Point mutations in a minibinder against a zinc finger CGNR domain-containing protein

The target was a zinc finger CGNR domain-containing protein, represented by this sequence: MDHDDTAASTRRLLLAAAPGGLCVVQDLLNSASMPVASVPDLLADQATAQAWLDTSLQTWSQQAGRTPPRITLSDDDLVALRELRSRIRGWLTDEGQDRSALTFEAGVALYDGRLAFELRGSGAAVVISLVLLESLLASHTGALSRLKTCMNPACGAAFYDLSRNSTRVWHDMKTCGNPINLRASRARRRTPPEARRAPKIASGERESTPSIE

The starting design was a 69-residue minibinder: SKEVEEIMRYFEKMDEAIQEGNNDKFYKALDEFYEAGKKYAKKLGDKDLLESFENFYEGMKKAMDRRNQ

In silico complex, binder last:
């Protein structure tokens, strides 16, 4: 049921959502393909990206307590969103220091006695503004520093670190980043109807690619 | 298997080293993990597994080097 919802980029990795609106930043990071979990890039085509965005905005609306914007993505918007994803990942990992400015525009308004922000523009511009705004808000609460990517670059899953001293570095120490366990998992997912062998670590081990077993 | 258990113990040592902030322990455990993993992958003749250990080794060295700057 919910485990078949491939549009839910964080949930497909069995990760809990980051608190508040930070979940939309996490969802963007987790939209990337992750071969170790056999999940595709959700920003690869318009239909898949639109489904991902609609799902992510629904989660954001529930956690941030705000009405989700209506955003329709074009193919050009996908290029911008993949670039944003790469920029945010580089920023959070201190890798790939792109020094060009990344800016956003938003209004702040008082409606019915409440302060709210207003996102402006269309398509990717609205998504960029939302991601940067929520990152800014999380930086002021200290929550942003707990949104991490798995230390194994082959994984890179974005998780929210709830540990007391902010010391977590793996999204799942038992499965992520461990080539023994990742191999077994990959083999089961890549071999369409078939299966094989010897090592204990391949719990579905009848293997995988035609190995020289 | 005993080989897999050994590889997993080195992986756990890497995590321990990170939690302790002990860089020398981390790089030593990483080297041990990599050598044991390569030996095992070659024993199986599993090229994908061998590549996975190589990629993990290089990626983890880069990640720890960045944390230490």
């Amino acid at each position: 049921m919910d485990h078949d919802d491939t549009a839910a980029s964080t949930r497909r990795l069995l990760l809990a959502a980051a608190p508040g609106g930070l979940c939309v930043v996490q969802d963007l990071l987790n939209s990337a393909s992750m071969p170790v979990a056999s999940v595709p890039d959700l920003l690869a085509d318009q239909a898949t990206a639109q489904a991902w965005l609609d799902t992510s905005l629904q989660t954001w609306s529930q956690q941030a307590g705000r009405t989700p914007p209506r955003i329709t993505l074009s193919d050009d918007d996908l290029v911008a969103l993949r670039e944003l994803r790469s920029r945010i990942r580089g920023w959070l990992t201190d890798e790939g220091q792109d020094r060009s400015a990344l800016t956003f525009e938003a209004g702040v308004a008082l409606y019915d006695g409440r302060l709210a922000f207003e996102l402006r523009g269309s398509g990717a511009a609205v998504v960029i503004s939302l991601v940067l705004l929520e990152s800014l808000l999380a930086s002021h609460t200290g929550a942003l520093s707990r949104l991490k990517t798995c230390m194994n670059p082959a994984c890179g899953a974005a998780f929210y670190d709830l540990s007391r001293n902010s010391t977590r570095v793996w999204h799942d120490m038992k499965t992520c980043g461990n080539p023994i366990n990742l191999r077994a998992s990959r083999a089961r997912r890549r071999t369409p109807p078939e299966a094989r062998r010897a090592p204990k670590i391949a719990s579905g081990e009848r293997e995988s690619t035609p190995s020289i077993e | 298997s005993k080989e897999v258990e050994e590889i997993m113990r080195y992986f756990e040592k890497m995590d321990e080293a990170i939690q302790e902030g002990n860089n020398d322990k981390f790089y030593k455990a990483l080297d041990e993990f990599y050598e044991a993993g390569k030996k095992y992958a070659k024993k199986l003749g599993d090229k994908d597994l061998l590549e996975s250990f190589e990629n993990f080794y290089e990626g983890m060295k880069k990640a720890m080097d960045r944390r230490n700057q």

Nothing was measured in the laboratory; all structures and effects on binding are computed predictions.

The first step was D15M, in binder helix 1, and predicted affinity went down. D15 had formed a hydrogen bond with target W170 and rested against target M173. The variant could not be placed reliably on the target, so its contacts are unknown. Methionine lacks the carboxylate that can accept a hydrogen bond from a tryptophan ring NH, which plausibly explains the loss. The starting design remained the baseline.

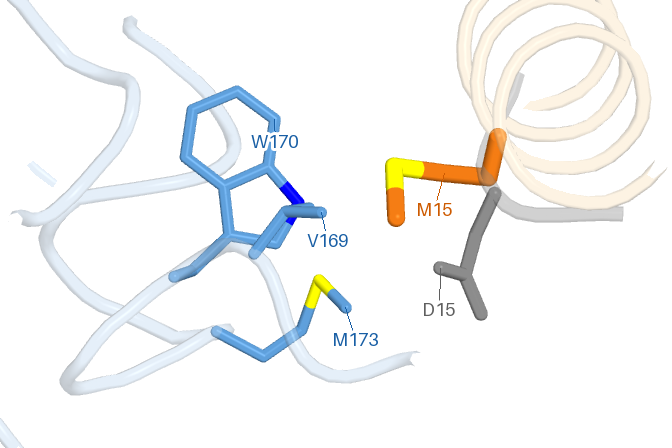
D15M beside target V169, W170 and M173, with the old side chain in gray, the new one in orange and target residues in blue. These views use one predicted model apiece and draw its polar contacts as dashes; some don't hold up in repeat predictions, and the text doesn't count them.

According to the prediction, the L49F variant, altered in helix 3, bound about as well as the baseline. L49 had lain against target P179 and R183. Phenylalanine kept the position hydrophobic while adding bulk, but the modelled complex was too uncertain to show whether those contacts survived. L49 was retained.

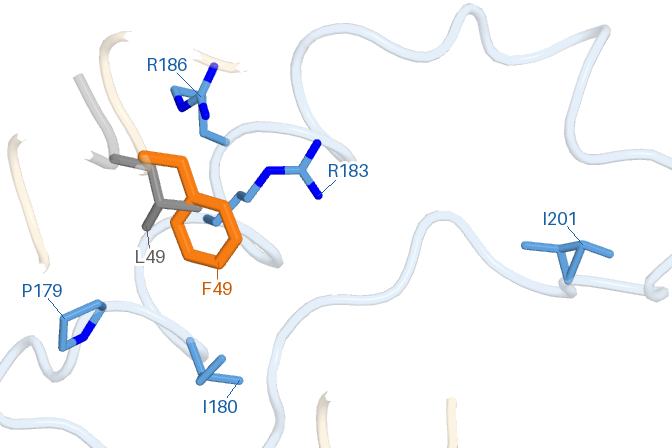
L49F with target P179, I180, R183, R186 and I201.

F33R, in helix 2, was evaluated next, and the prediction was strongly favorable. F33 had made a nonpolar contact with target P179, whereas R33 hydrogen-bonded to the backbone of target G177. Glycine leaves its backbone relatively accessible, and a long arginine side chain is well suited to reaching such a carbonyl. The binder also shifted: its M8 gained contact with target G177, its Y40 and F53 left target I180, and its S52 drew back from target P179. The gain may reflect both the new bond and the new placement. The F33R variant became the baseline.

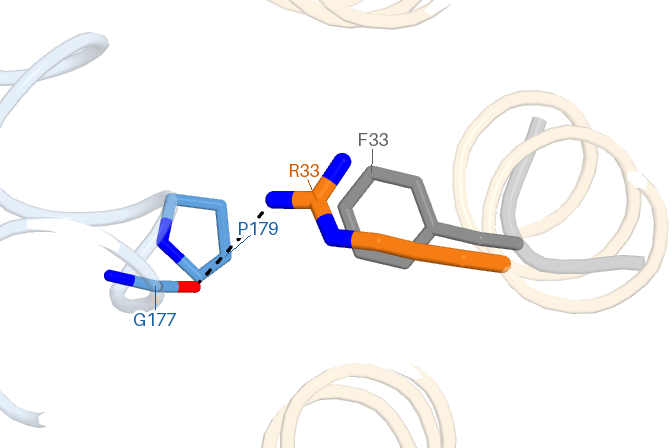
F33R with target G177 and P179.

For D46Q, in the loop between binder helices 2 and 3, the predicted interface was likely on a par with the baseline. A salt bridge from D46 to target R183 gave way to a hydrogen bond from Q46 to the same residue. The negative charge therefore appeared to offer little advantage over a neutral amide. The mutation was not kept.

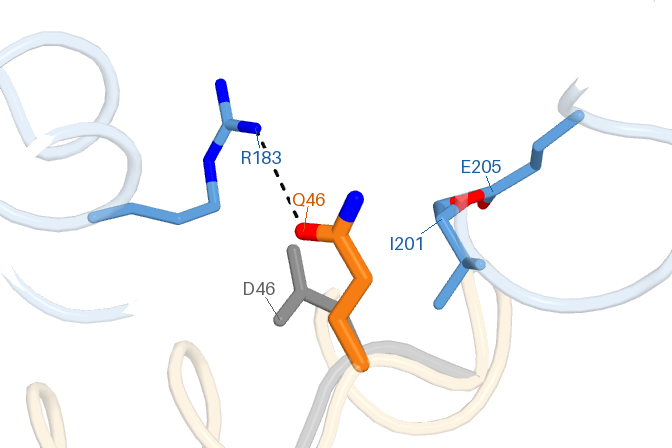
D46Q with target R183, I201 and E205, the old binder superimposed on the new pose.

With F53I, in helix 3, the binder was expected to bind more tightly. F53 had sat against target P179, which the smaller I53 only grazed, while binder Q19 gained a packing contact with target T167. Reduced contact does not itself explain an improvement, although removing the bulky ring may have let the binder settle better elsewhere. F53I was carried forward with F33R.

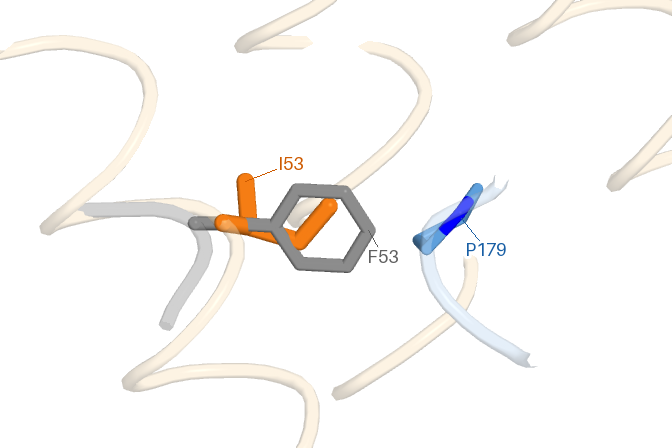
F53I with target P179.

Predicted affinity for the M60V variant, also changed in helix 3, rose sharply. M60 had touched target M151, N152 and W170, and V60 kept the contacts with M151 and W170. Binder M14 and D15 now packed against target W170, and binder I18 against target T167. Binder I18 and F26 lost contact with target M151, and binder Q19 lost its packing against target T167. A short, branched valine probably covered this hydrophobic patch while leaving room for helix 1 to close around the tryptophan. M60V joined F33R + F53I in the baseline.

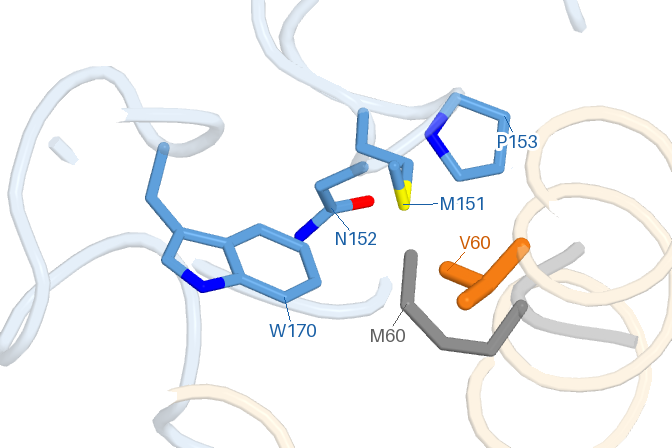
M60V with target M151, N152, P153 and W170.

The next step was V60L, and according to the prediction this variant bound worse than the baseline. Leucine kept valine's contacts with target M151 and W170 and also reached target P153. The binder moved, bringing its M64 onto target M151, but its M14 and F56 came away from target W170 and its I18 from target T167. Taken with the methionine result, this suggested that longer side chains at position 60 hinder the packing of neighboring residues around the tryptophan. V60 stayed.

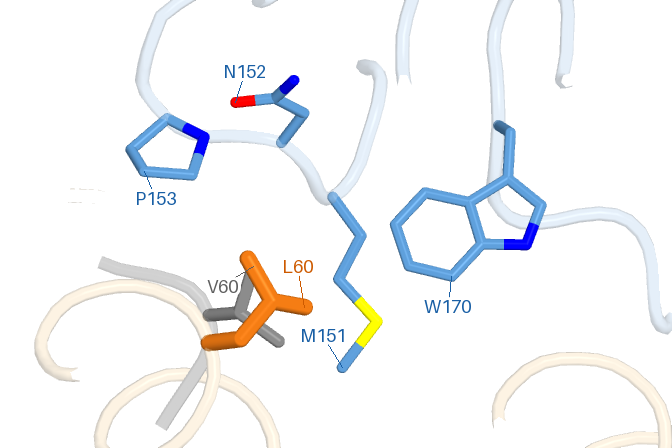
V60L with target M151, N152, P153 and W170.

The reversion R33F was then assessed, and its computed effect on binding was strongly unfavorable. The hydrogen bond to the target G177 backbone was replaced by a ring contact with target P179, and the binder shifted. Its D46 and L49 engaged target R183 and its F56 met target P179, but in helix 1, I7, M8 and F11 lost their contacts with target P179, G177 and C176, respectively. Arginine was thus preferred in both backgrounds, consistent with its backbone bond helping to set the binder's position. R33 was retained.

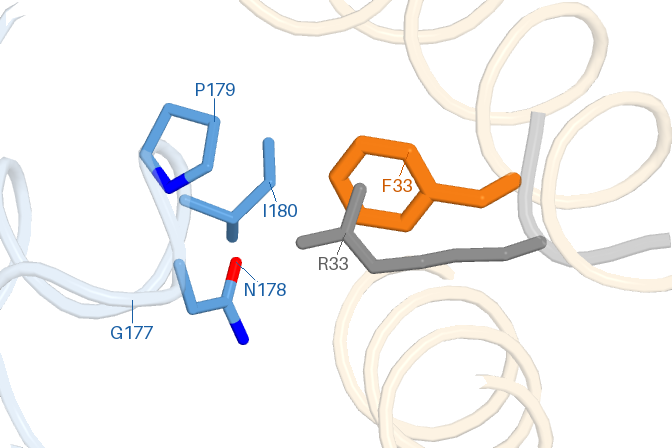
R33F with target G177, N178, P179 and I180.

The modelled interface for A63I, in helix 3, was probably about as good as that of the baseline. Both alanine and isoleucine contacted target M151. The backbone of binder D48 gained a hydrogen bond to target R186, while binder R66 lost its bond to the backbone of target T93. These changes may have offset each other, and the extra hydrophobic bulk brought no evident benefit. A63 was left in place.

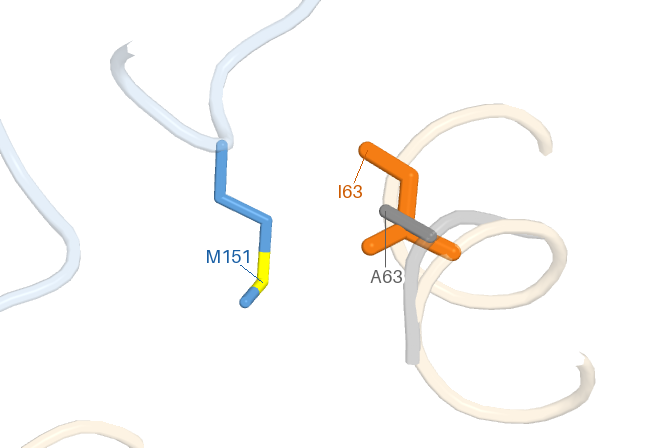
A63I with target M151.

With the loop mutation D46Y, the binder was expected to bind about as tightly as before. In this baseline D46 had no stable target partner, whereas Y46 reached target P192 and A195. These contacts lay outside the main binding site and apparently added little, so the baseline was unchanged.

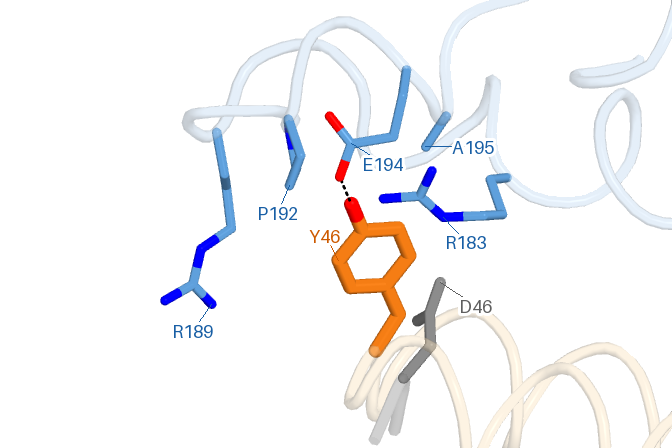
D46Y with target R183, R189, P192, E194 and A195.

Predicted affinity for S52Y, in helix 3, stayed roughly the same. S52 had only brushed target P179, while Y52 hydrogen-bonded to target N152 and lay against target A154, P179 and L182. The binder shifted, and its D46 formed a salt bridge with target R183. The contacts do not explain why these additions yielded no gain. The mutation was not adopted.

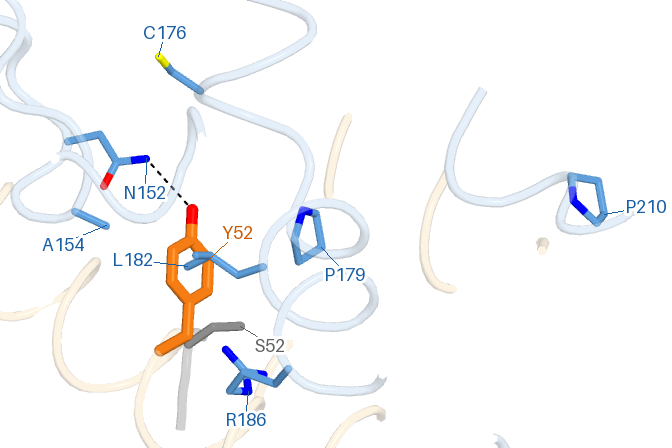
S52Y with nearby target residues including N152, A154, P179 and L182.

D15M was tried again on the current baseline, and the variant was predicted to bind far worse. Here D15 both hydrogen-bonded to target W170 and packed against it, as well as touching target M173. Once more, no dependable placement emerged for the variant. The penalty was larger than in the first step, possibly because the aspartate now fitted more closely against the tryptophan. D15 was kept.

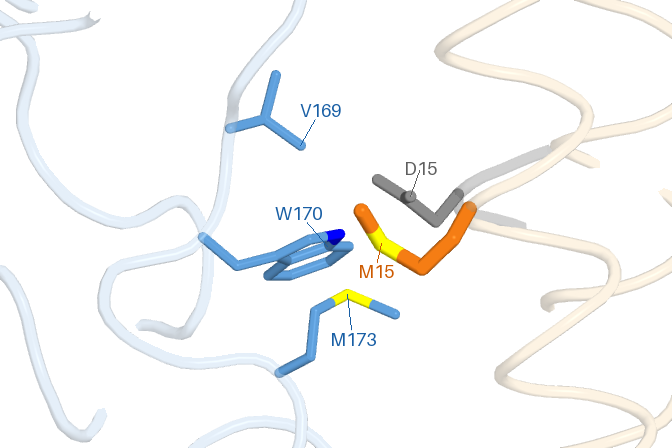
D15M with target V169, W170 and M173, the variant superimposed on the earlier design's pose.

M14W, in helix 1, was evaluated for its effect on binding, and the computed verdict was highly unfavorable. Like methionine, the new tryptophan contacted target W170, but the binder was displaced. Its I7 moved from target P179 to I180, its M8 lost target G177 and gained M173, and its F11 lost target C176. The large, rigid indole probably could not fit where the flexible methionine had, forcing helix 1 into a poorer position. M14 remained in the baseline.

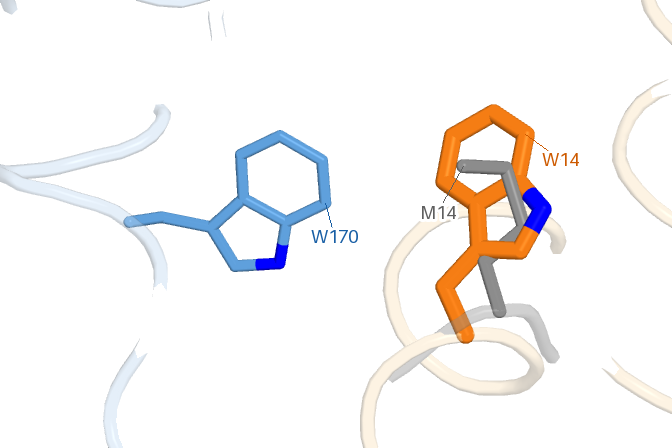
M14W with target W170, the old binder superimposed on the new pose.

For E58S, in helix 3, the predicted interface was likely equivalent to the baseline. Neither glutamate nor serine made a persistent contact with the target, which presumably explains why removing the charge mattered little. E58 was retained.

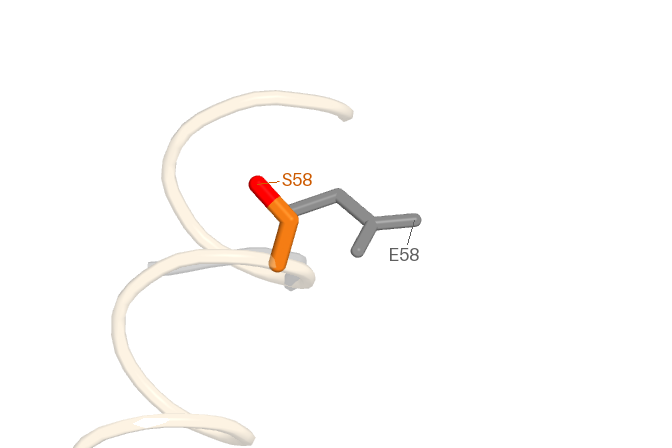
E58S, with no target residue near enough to be drawn.

With Q19G, in helix 1, binding was expected to be about as tight as in the baseline. Q19 had hydrogen-bonded to both the backbone and the side chain of target T167, which glycine scarcely reached. Binder R66 also lost its bond to the target T93 backbone. The lost contacts do not account for the neutral outcome, though hydrogen bonds that compete with water often contribute little. Q19 stayed.

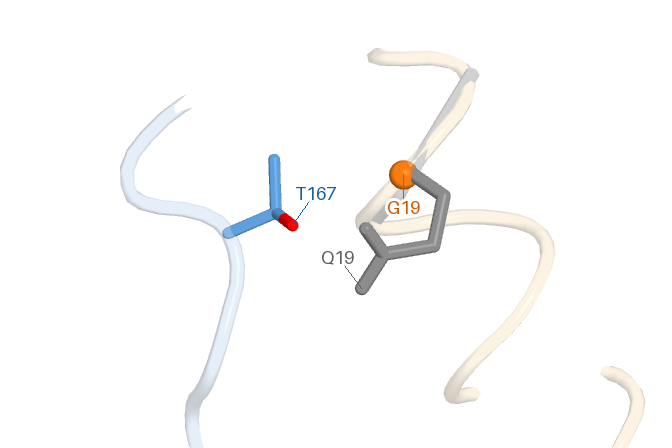
Q19G with target T167.

The best design overall was F33R + F53I + M60V, predicted to bind far better than the starting design. Its sequence was: SKEVEEIMRYFEKMDEAIQEGNNDKFYKALDERYEAGKKYAKKLGDKDLLESIENFYEGVKKAMDRRNQ

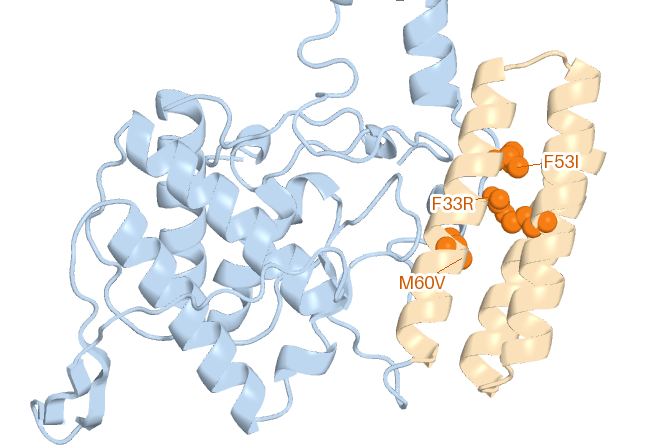
The whole final complex, with the target in pale blue, the binder in pale orange and the side chains of F33R + F53I + M60V as orange spheres.

The final complex was modelled with confidence and centered on target W170, together with target M151 and the stretch from M173 to I180. Binder F11, M14, D15, F56 and V60 surrounded the tryptophan, and binder V60 and A63 covered target M151. Along helix 1, V4, I7 and M8 lay against target P179, and I18 met target T167 and V169. Binder R33 bonded to the target G177 backbone, and binder R66 formed a salt bridge with target E95. Several of these positions, including F11, F56 and R66, were never mutated, so their roles rest on modelled contacts alone.

For this target, the predictions favored a binder with a close-fitting hydrophobic face and two well-placed polar side chains: aspartate at position 15 to bond with target W170, and arginine at position 33 to reach the backbone of target G177. They preferred modest size in the hydrophobic positions, with valine over methionine or leucine at 60, isoleucine over phenylalanine at 53, and methionine over tryptophan at 14. The mutations tried at binder positions 19, 46, 49, 52, 58 and 63 made little difference, even when they added contacts. The changes to avoid, by these predictions, were hydrophobic replacements for binder D15 or R33 and extra bulk at positions 14 and 60, beside target W170.